The starting design was a 124-residue nanobody modelled against a Bacillota protein containing a toxin YqcG C-terminal domain. It sat on a patch of helices and loops, held mostly by CDR3.

Target: MSVNAKGGSKGGTGVKKPYATSRPSYGKGQVEQVWENAKDPITGKVYDPSGVEITWDPTKPRNGQWDMGHIPGEKYSEMHQLYMDDVITKDEFLQWYRNPDNYRPELPSTNRNHKYE

Starting nanobody: QVQLVESGGGLVQAGGSLRLSCAASRRIFRSLTIAWFRQAPGKEREFVAKITTSRGETTYGDSVKGRFTISRDNAEYLVYLQMDSLKPEDTAVYYCAATFGFLRGTEASDFNYWGQGTQVTVSS

Structure prediction before any mutation:
């Protein structure tokens, strides 16, 4: 029981940078724009990187239907580290994270196994 | 801070060639899309070319396609603009510009960081 509020916790708690251990939310309309960007311009269909068609029922949760996969070379861990090291600002990090251009739809199996099919 | 430094501008006769260079900081270089824009006196800034440094994917403006080549040297943290078959119409201040990540667009407003520019003058 000693105090908990005074001087806060031990170092390494409480006062962390935003998103140190959690990802930001996506921006308004970002998911829909990623989907629209991925549509084949002739057929209107969306394909996983493996070539398998993805379908989306937007009346149901997106989770389980398809994932917001990062474009190769646009890794979250790398941009997050730049932010944590103060090489880029929070706003620069969020602008990158919320930019639909950095994503493509992927089947959950593709994304979770880091496969390219 | 992202800082971009252009070099290689100068005076050249029509039909000649120049190569421009854009240097970016080591830590961030592979996380950038880097572009060249140009601005002639009395005109709006025009997209010339862009490259994603991580993947090497390129896009060219219509007025330079077939004559200009953008490329990267990830070991030296440089992007080049090779300009061949130069015309007087190519006379402009050339700017290196950058933003983080992949970018579909080619508008100047899509790029967050800008160099100071280098003058290219093509004499007839």
């Amino acid at each position: 029981m000693s105090v908990n509020a005074k001087g806060g916790s031990k170092g390494g708690t409480g006062v962390k940078k935003p998103y140190a251990t959690s990802r930001p939310s996506y921006g308004k309309g970002q998911v829909e724009q990623v989907w629209e960007n991925a549509k084949d311009p002739i057929t209107g269909k969306v394909y996983d990187p493996s070539g398998v068609e993805i379908t989306w029922d937007p009346t149901k949760p997106r989770n389980g239907q398809w994932d917001m996969g990062h474009i190769p070379g646009e890794k979250y861990s790398e941009m997050h580290q730049l932010y944590m090291d103060d090489v880029i600002t929070k706003d620069e990090f969020l602008q990158w994270y919320r930019n639909p251009d950095n994503y493509r739809p992927e089947l959950p199996s593709t994304n979770r196994n880091h496969k390219y099919e | 801070q992202v800082q971009l430094v252009e070099s290689g501008g100068g005076l050249v006769q029509a039909g000649g060639s120049l190569r421009l260079s854009c240097a970016a900081s080591r830590r961030i270089f592979r996380s950038l899309t880097i572009a060249w824009f140009r601005q002639a006196p009395g005109k709006e800034r025009e997209f010339v070319a862009k490259i994603t440094t991580s993947r090497g994917e390129t896009t060219y403006g219509d007025s330079v396609k077939g004559r200009f080549t953008i490329s990267r040297d990830n070991a030296e943290y440089l992007v080049y603009l090779q300009m061949d078959s130069l015309k007087p119409e190519d006379t402009a201040v050339y700017y290196c510009a950058a933003t983080f990540g992949f970018l579909r667009g080619t508008e100047a407003s899509d790029f967050n960081y800008w160099g100071q520019g280098t003058q290219v003058t093509v004499s007839s």

In CDR3, Phe100 rested against target Met79, Ile88 and Trp96, while the backbone of Phe102 hydrogen-bonded to target Glu74 and Asn102. Arg104 met target Asn37 and Asp101, and Tyr113 hydrogen-bonded to target Glu92. From CDR1, Arg27 formed a salt bridge with target Asp85. Numbering runs sequentially along each chain, without an antibody scheme.

Every structure and outcome here was computed, and none was measured in an assay. Each design was compared with the template, the best nanobody up to that point.

The first design, p.Phe100Met with p.Gly101Arg, underperformed in silico. Met100 kept target Trp96 and reached Glu92 and Asn99, but left Met79 and Ile88, while Arg101 met target Gln95. The pose shifted, costing the Arg27 salt bridge and Phe102's backbone hydrogen bonds. A long side chain replacing glycine may have displaced the loop.

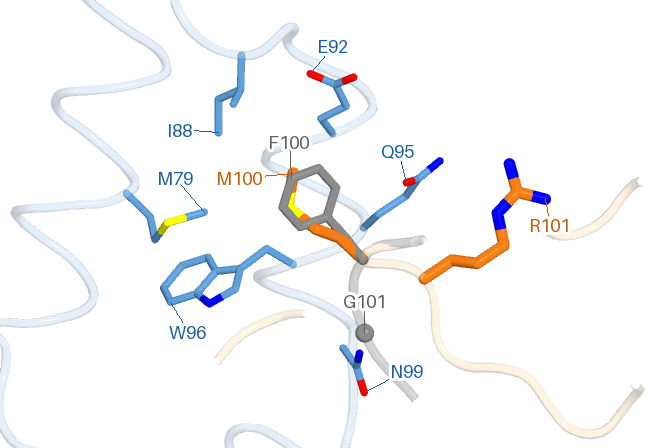
The p.Phe100Met and p.Gly101Arg sites near target Met79, Gln95 and Trp96, with the old binder laid onto the new pose (old side chains gray, new orange, target blue). Dashes in these pictures mark polar contacts in a single prediction; the text goes by what most predictions agree on, which may be fewer bonds.

Combining p.Ser31Tyr with p.Phe102Tyr was predicted to be tolerated. In CDR1, Tyr31 lay against target Glu78, Met79 and Leu82, a surface serine had only grazed. Tyr102 kept the backbone bond to target Asn102 but lost hold of Glu74 and Asp101, so gains and losses may have cancelled.

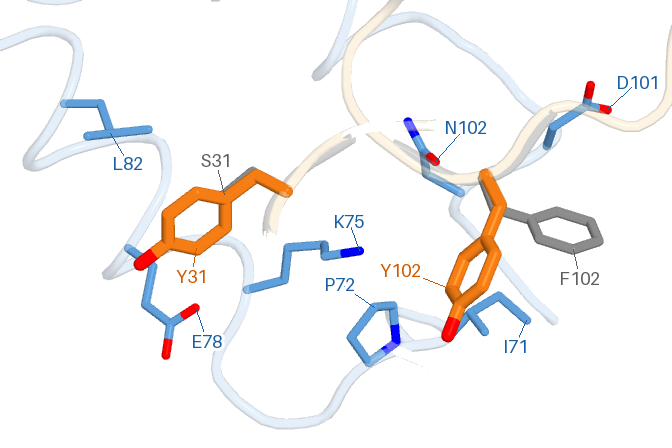
The p.Ser31Tyr and p.Phe102Tyr sites with target Glu78, Leu82, Asp101 and Asn102.

A design carrying p.Ser54Asn and p.Gly101Phe was expected to be a far weaker binder. It could not be placed confidently on the target. Ser54, in CDR2, had skimmed target Gly73 and Glu74, and Gly101 had lain close to target Glu74, Trp96 and Asn102. Either spot may have lacked room for a larger residue.

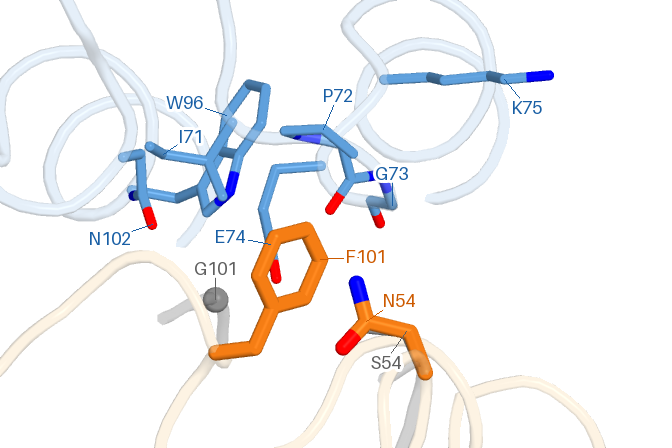
The p.Ser54Asn and p.Gly101Phe variant laid onto the earlier pose, near target Gly73, Glu74 and Trp96.

Together, p.Arg30Val and p.Arg55Ser were predicted to be damaging. Position 30 made no lasting contact either way, and Ser55 lost arginine's faint touch on target Ile71 and Pro72. The contacts explain little, though removing two positive charges may have been unhelpful against an acidic patch.

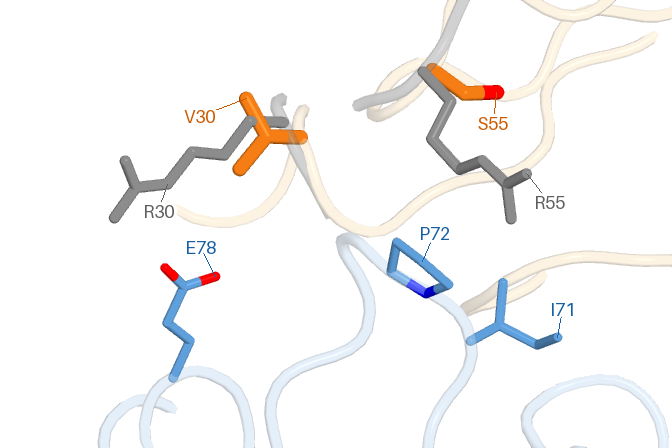
The p.Arg30Val and p.Arg55Ser sites with target Ile71, Pro72 and Glu78.

With p.Phe102Lys and p.Tyr113Lys, the design performed about as well as the template in silico. Lys102 leaned on target Ile71 and kept the backbone bond to Asn102, though not to Glu74. Lys113 replaced tyrosine's hydrogen bond to target Glu92 with a salt bridge, another reasonable way to partner a carboxylate.

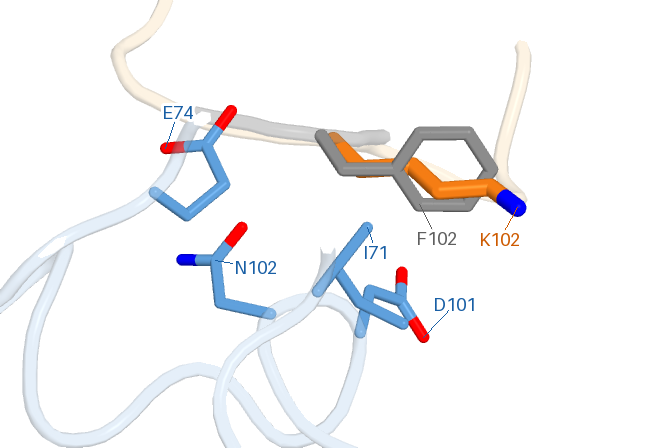
The p.Phe102Lys site with target Ile71, Glu74, Asp101 and Asn102.

The pair p.Leu103Phe and p.Asn112Phe underperformed in silico. Both CDR3 positions had been marginal, near target Asp101 and Gln95 respectively, and the new rings settled against target Asn99 and Gln95. Contact increased, but covering polar amides with rings that offer no conventional hydrogen bond may have been a poor trade.

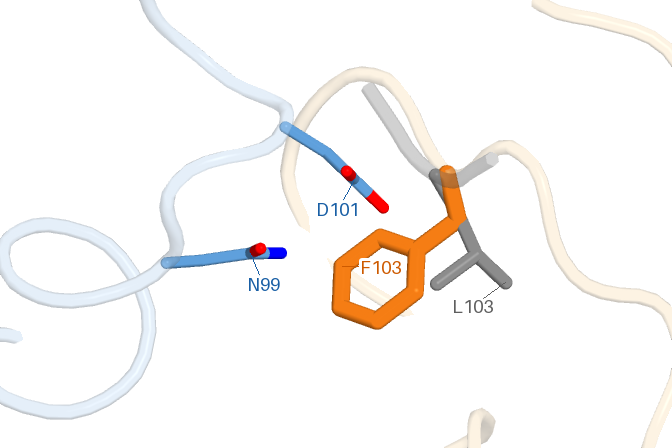
The p.Leu103Phe site with target Asn99 and Asp101.

Pairing p.Phe100Leu with p.Phe102Tyr was predicted to be advantageous. Leu100 preserved the hydrophobic contacts with target Met79, Ile88 and Trp96 and added Glu92. Tyr102 retained both backbone bonds and now also packed against target Ile71 and Glu74. Tyrosine had brought no net gain alongside Tyr31, so the benefit may depend on leucine or on the combination. This design became the template.

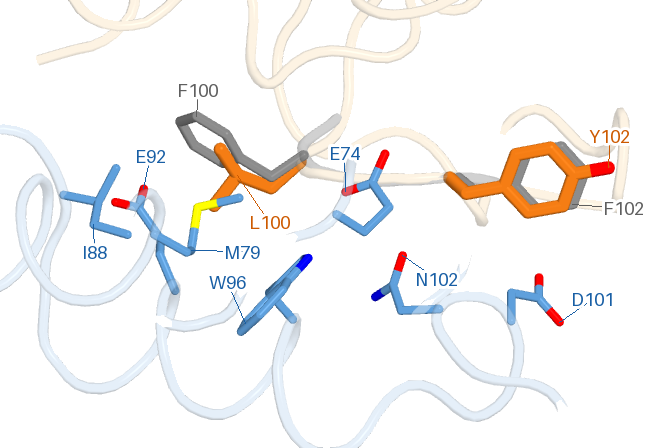
The p.Phe100Leu and p.Phe102Tyr sites with target Glu74, Met79, Ile88 and Trp96.

On that template, p.Leu100Ile with p.Asn112Asp was predicted to be severely damaging. Isoleucine, which branches nearer the backbone, no longer reached target Ile88. Asn112 had been hydrogen-bonding to target Gln95 in the template, whereas Asp112 hardly met it and brought negative charge to an acidic surface. A salt bridge from Arg104 to target Asp101 also vanished.

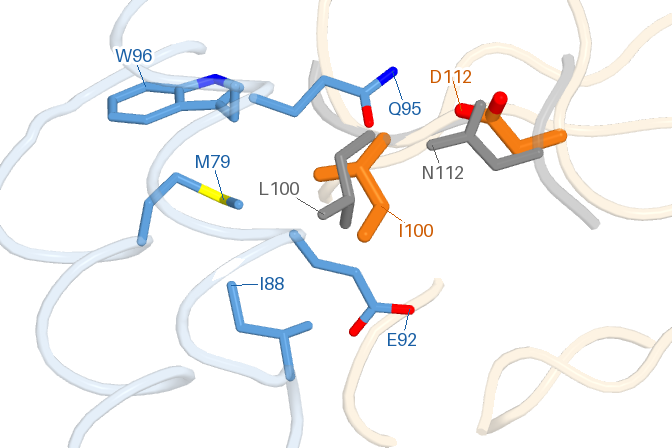
The p.Leu100Ile and p.Asn112Asp sites with target Ile88, Glu92 and Gln95.

Introducing p.Gly101Asp and p.Arg104Gly gave what was expected to be a weaker binder. Asp101 on the nanobody made new hydrogen bonds to target Asn99 and Asn102. Gly104, however, gave up everything arginine had done at target Asn37 and Asp101, including the salt bridge. That loss plausibly outweighed the new bonds, although filling position 101 may have hurt too.

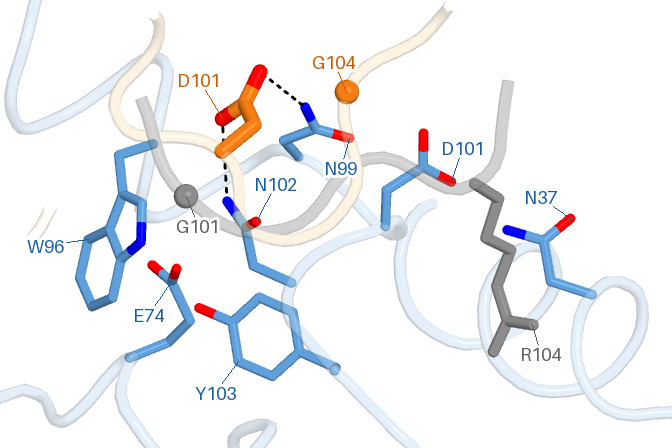
The p.Gly101Asp and p.Arg104Gly sites with target Asn37, Asn99, Asp101 and Asn102.

The mutations p.Tyr102Thr and p.Gly105Val were predicted to be neutral together. Thr102 let go of target Ile71 and Glu74, Val105 made no lasting contact, and the Arg104 salt bridge disappeared. The backbone bond to target Asn102 survived again, suggesting that the main chain does much of the work at nanobody position 102.

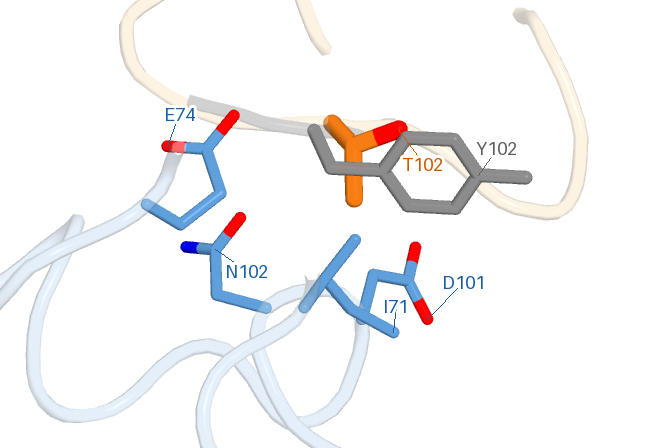
The p.Tyr102Thr site with target Ile71, Glu74, Asp101 and Asn102.

Next, p.Ser31Lys with p.Thr99Ile outperformed the template in silico. Lys31 ran along target Glu78 and Met79 and formed a salt bridge with Glu78, a charge pairing unavailable to serine or tyrosine. In CDR3, Ile99 touched target Gln95 where threonine had made no lasting contact. Either could have helped, and both were carried forward.

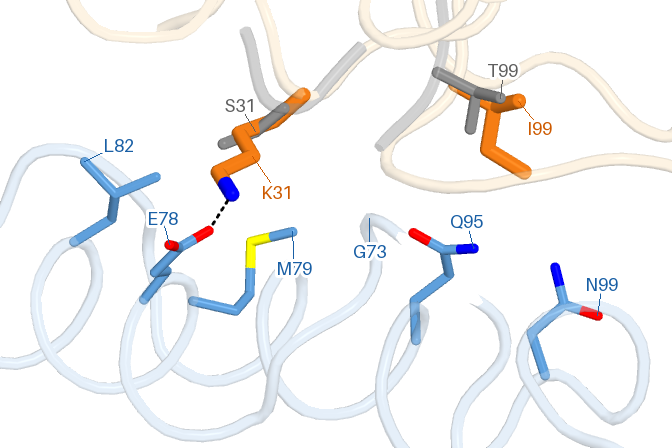
The p.Ser31Lys and p.Thr99Ile sites with target Glu78, Met79 and Gln95.

Adding p.Thr53Ser and p.Leu100Phe made little difference in silico. Ser53 gave CDR2 a hydrogen bond to target Glu74 that threonine had not made. The restored Phe100 held target Met79, Ile88 and Glu92 but lost Trp96, perhaps offsetting that gain. The template stayed unchanged.

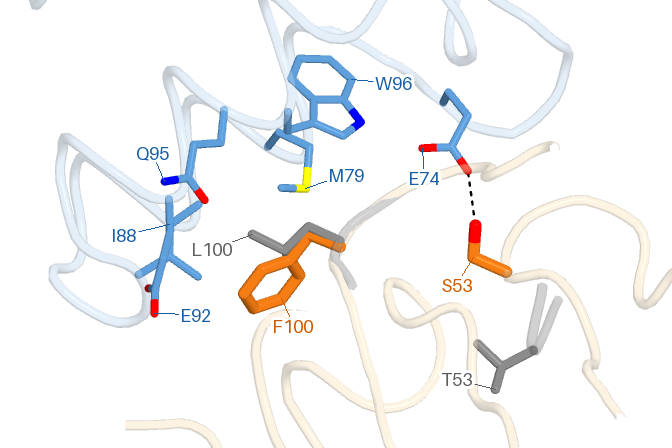
The p.Thr53Ser and p.Leu100Phe sites with target Glu74, Met79, Ile88 and Trp96.

When p.Thr53Ser came with p.Arg55Leu, the design was expected to be a stronger binder. Ser53 again bonded to target Glu74, and Leu55 found a hydrophobic partner in target Ile71, where arginine had only brushed Pro72. Between them, Ser54 hydrogen-bonded to the backbone of target Pro72 and lay against Gly73. CDR2 seemed to have seated more closely, and this became the template.

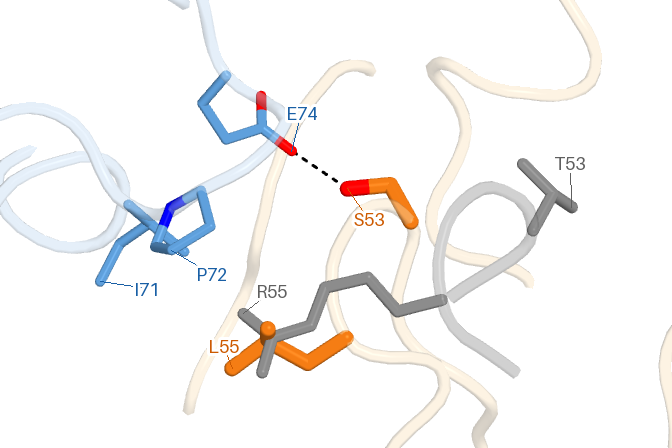
The p.Thr53Ser and p.Arg55Leu sites with target Ile71, Pro72 and Glu74.

The combination of p.Ile99Met and p.Gly105Ala was predicted to be tolerated, without improving on the template. Met99 pressed on target Gln95, which isoleucine by then only grazed, and Ala105 stayed as peripheral to target Asp101 as glycine. Arg104 regained its salt bridge there, with no clear net benefit.

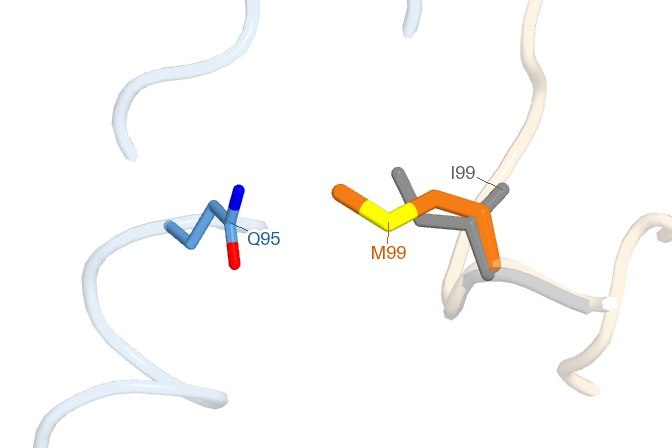
The p.Ile99Met site with target Gln95.

A design with p.Gly101Ala and p.Tyr102Val underperformed badly in silico. Ala101 only skimmed target Asn99 and Asn102. Val102 lost target Asp101 and the backbone bond to Glu74, and Leu100 slipped off target Ile88. Since similarly shaped threonine had been tolerated at 102 in another pairing, the added methyl at 101 is the likelier cause, though it was never tested alone.

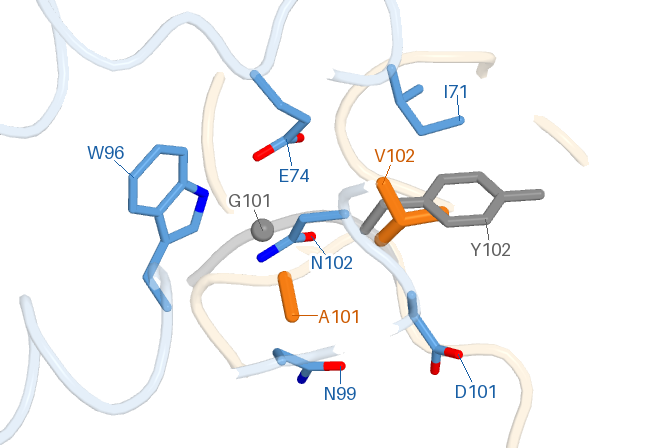
The p.Gly101Ala and p.Tyr102Val sites with target Glu74, Trp96, Asp101 and Asn102.

The best design overall carried p.Ser31Lys, p.Thr53Ser, p.Arg55Leu, p.Thr99Ile, p.Phe100Leu and p.Phe102Tyr. It far outperformed the starting nanobody in silico, with a confidently modelled interface.

Final nanobody: QVQLVESGGGLVQAGGSLRLSCAASRRIFRKLTIAWFRQAPGKEREFVAKITSSLGETTYGDSVKGRFTISRDNAEYLVYLQMDSLKPEDTAVYYCAAILGYLRGTEASDFNYWGQGTQVTVSS

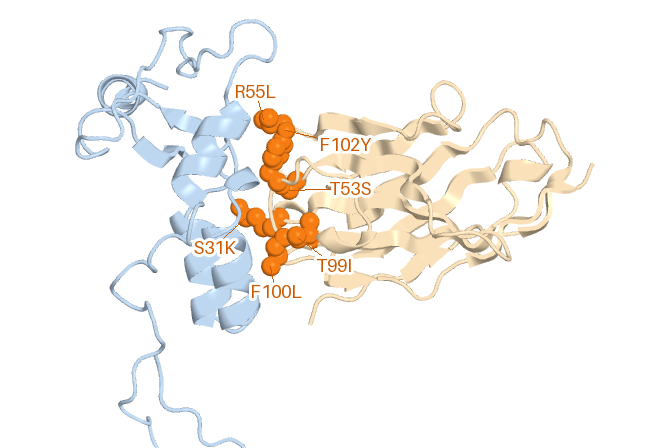
The final complex, with the target pale blue, the nanobody pale orange and side chains changed from the start as orange spheres.

Against this target, the predictions favored a hydrophobic residue at nanobody position 100 that reaches both target Met79 and Ile88, with leucine the one retained. Position 102 accepted varied side chains while its backbone bonded to target Asn102, and tyrosine added packing. Around this core, they favored partners for the target's acids: Arg27 for Asp85, Lys31 for Glu78, Arg104 for Asp101, and Tyr113 or lysine for Glu92. They also favored Asn112 beside target Gln95, small polar serines at 53 and 54 along the target's Pro72 to Glu74 loop, and Leu55 against target Ile71.

Every design that replaced Gly101 or Asn112 was predicted to be weaker, as were those that removed Arg104, enlarged Leu103 or put isoleucine at 100. Because mutations came in pairs, these are cautions rather than isolated effects, but the most consistent was to leave position 101 as glycine.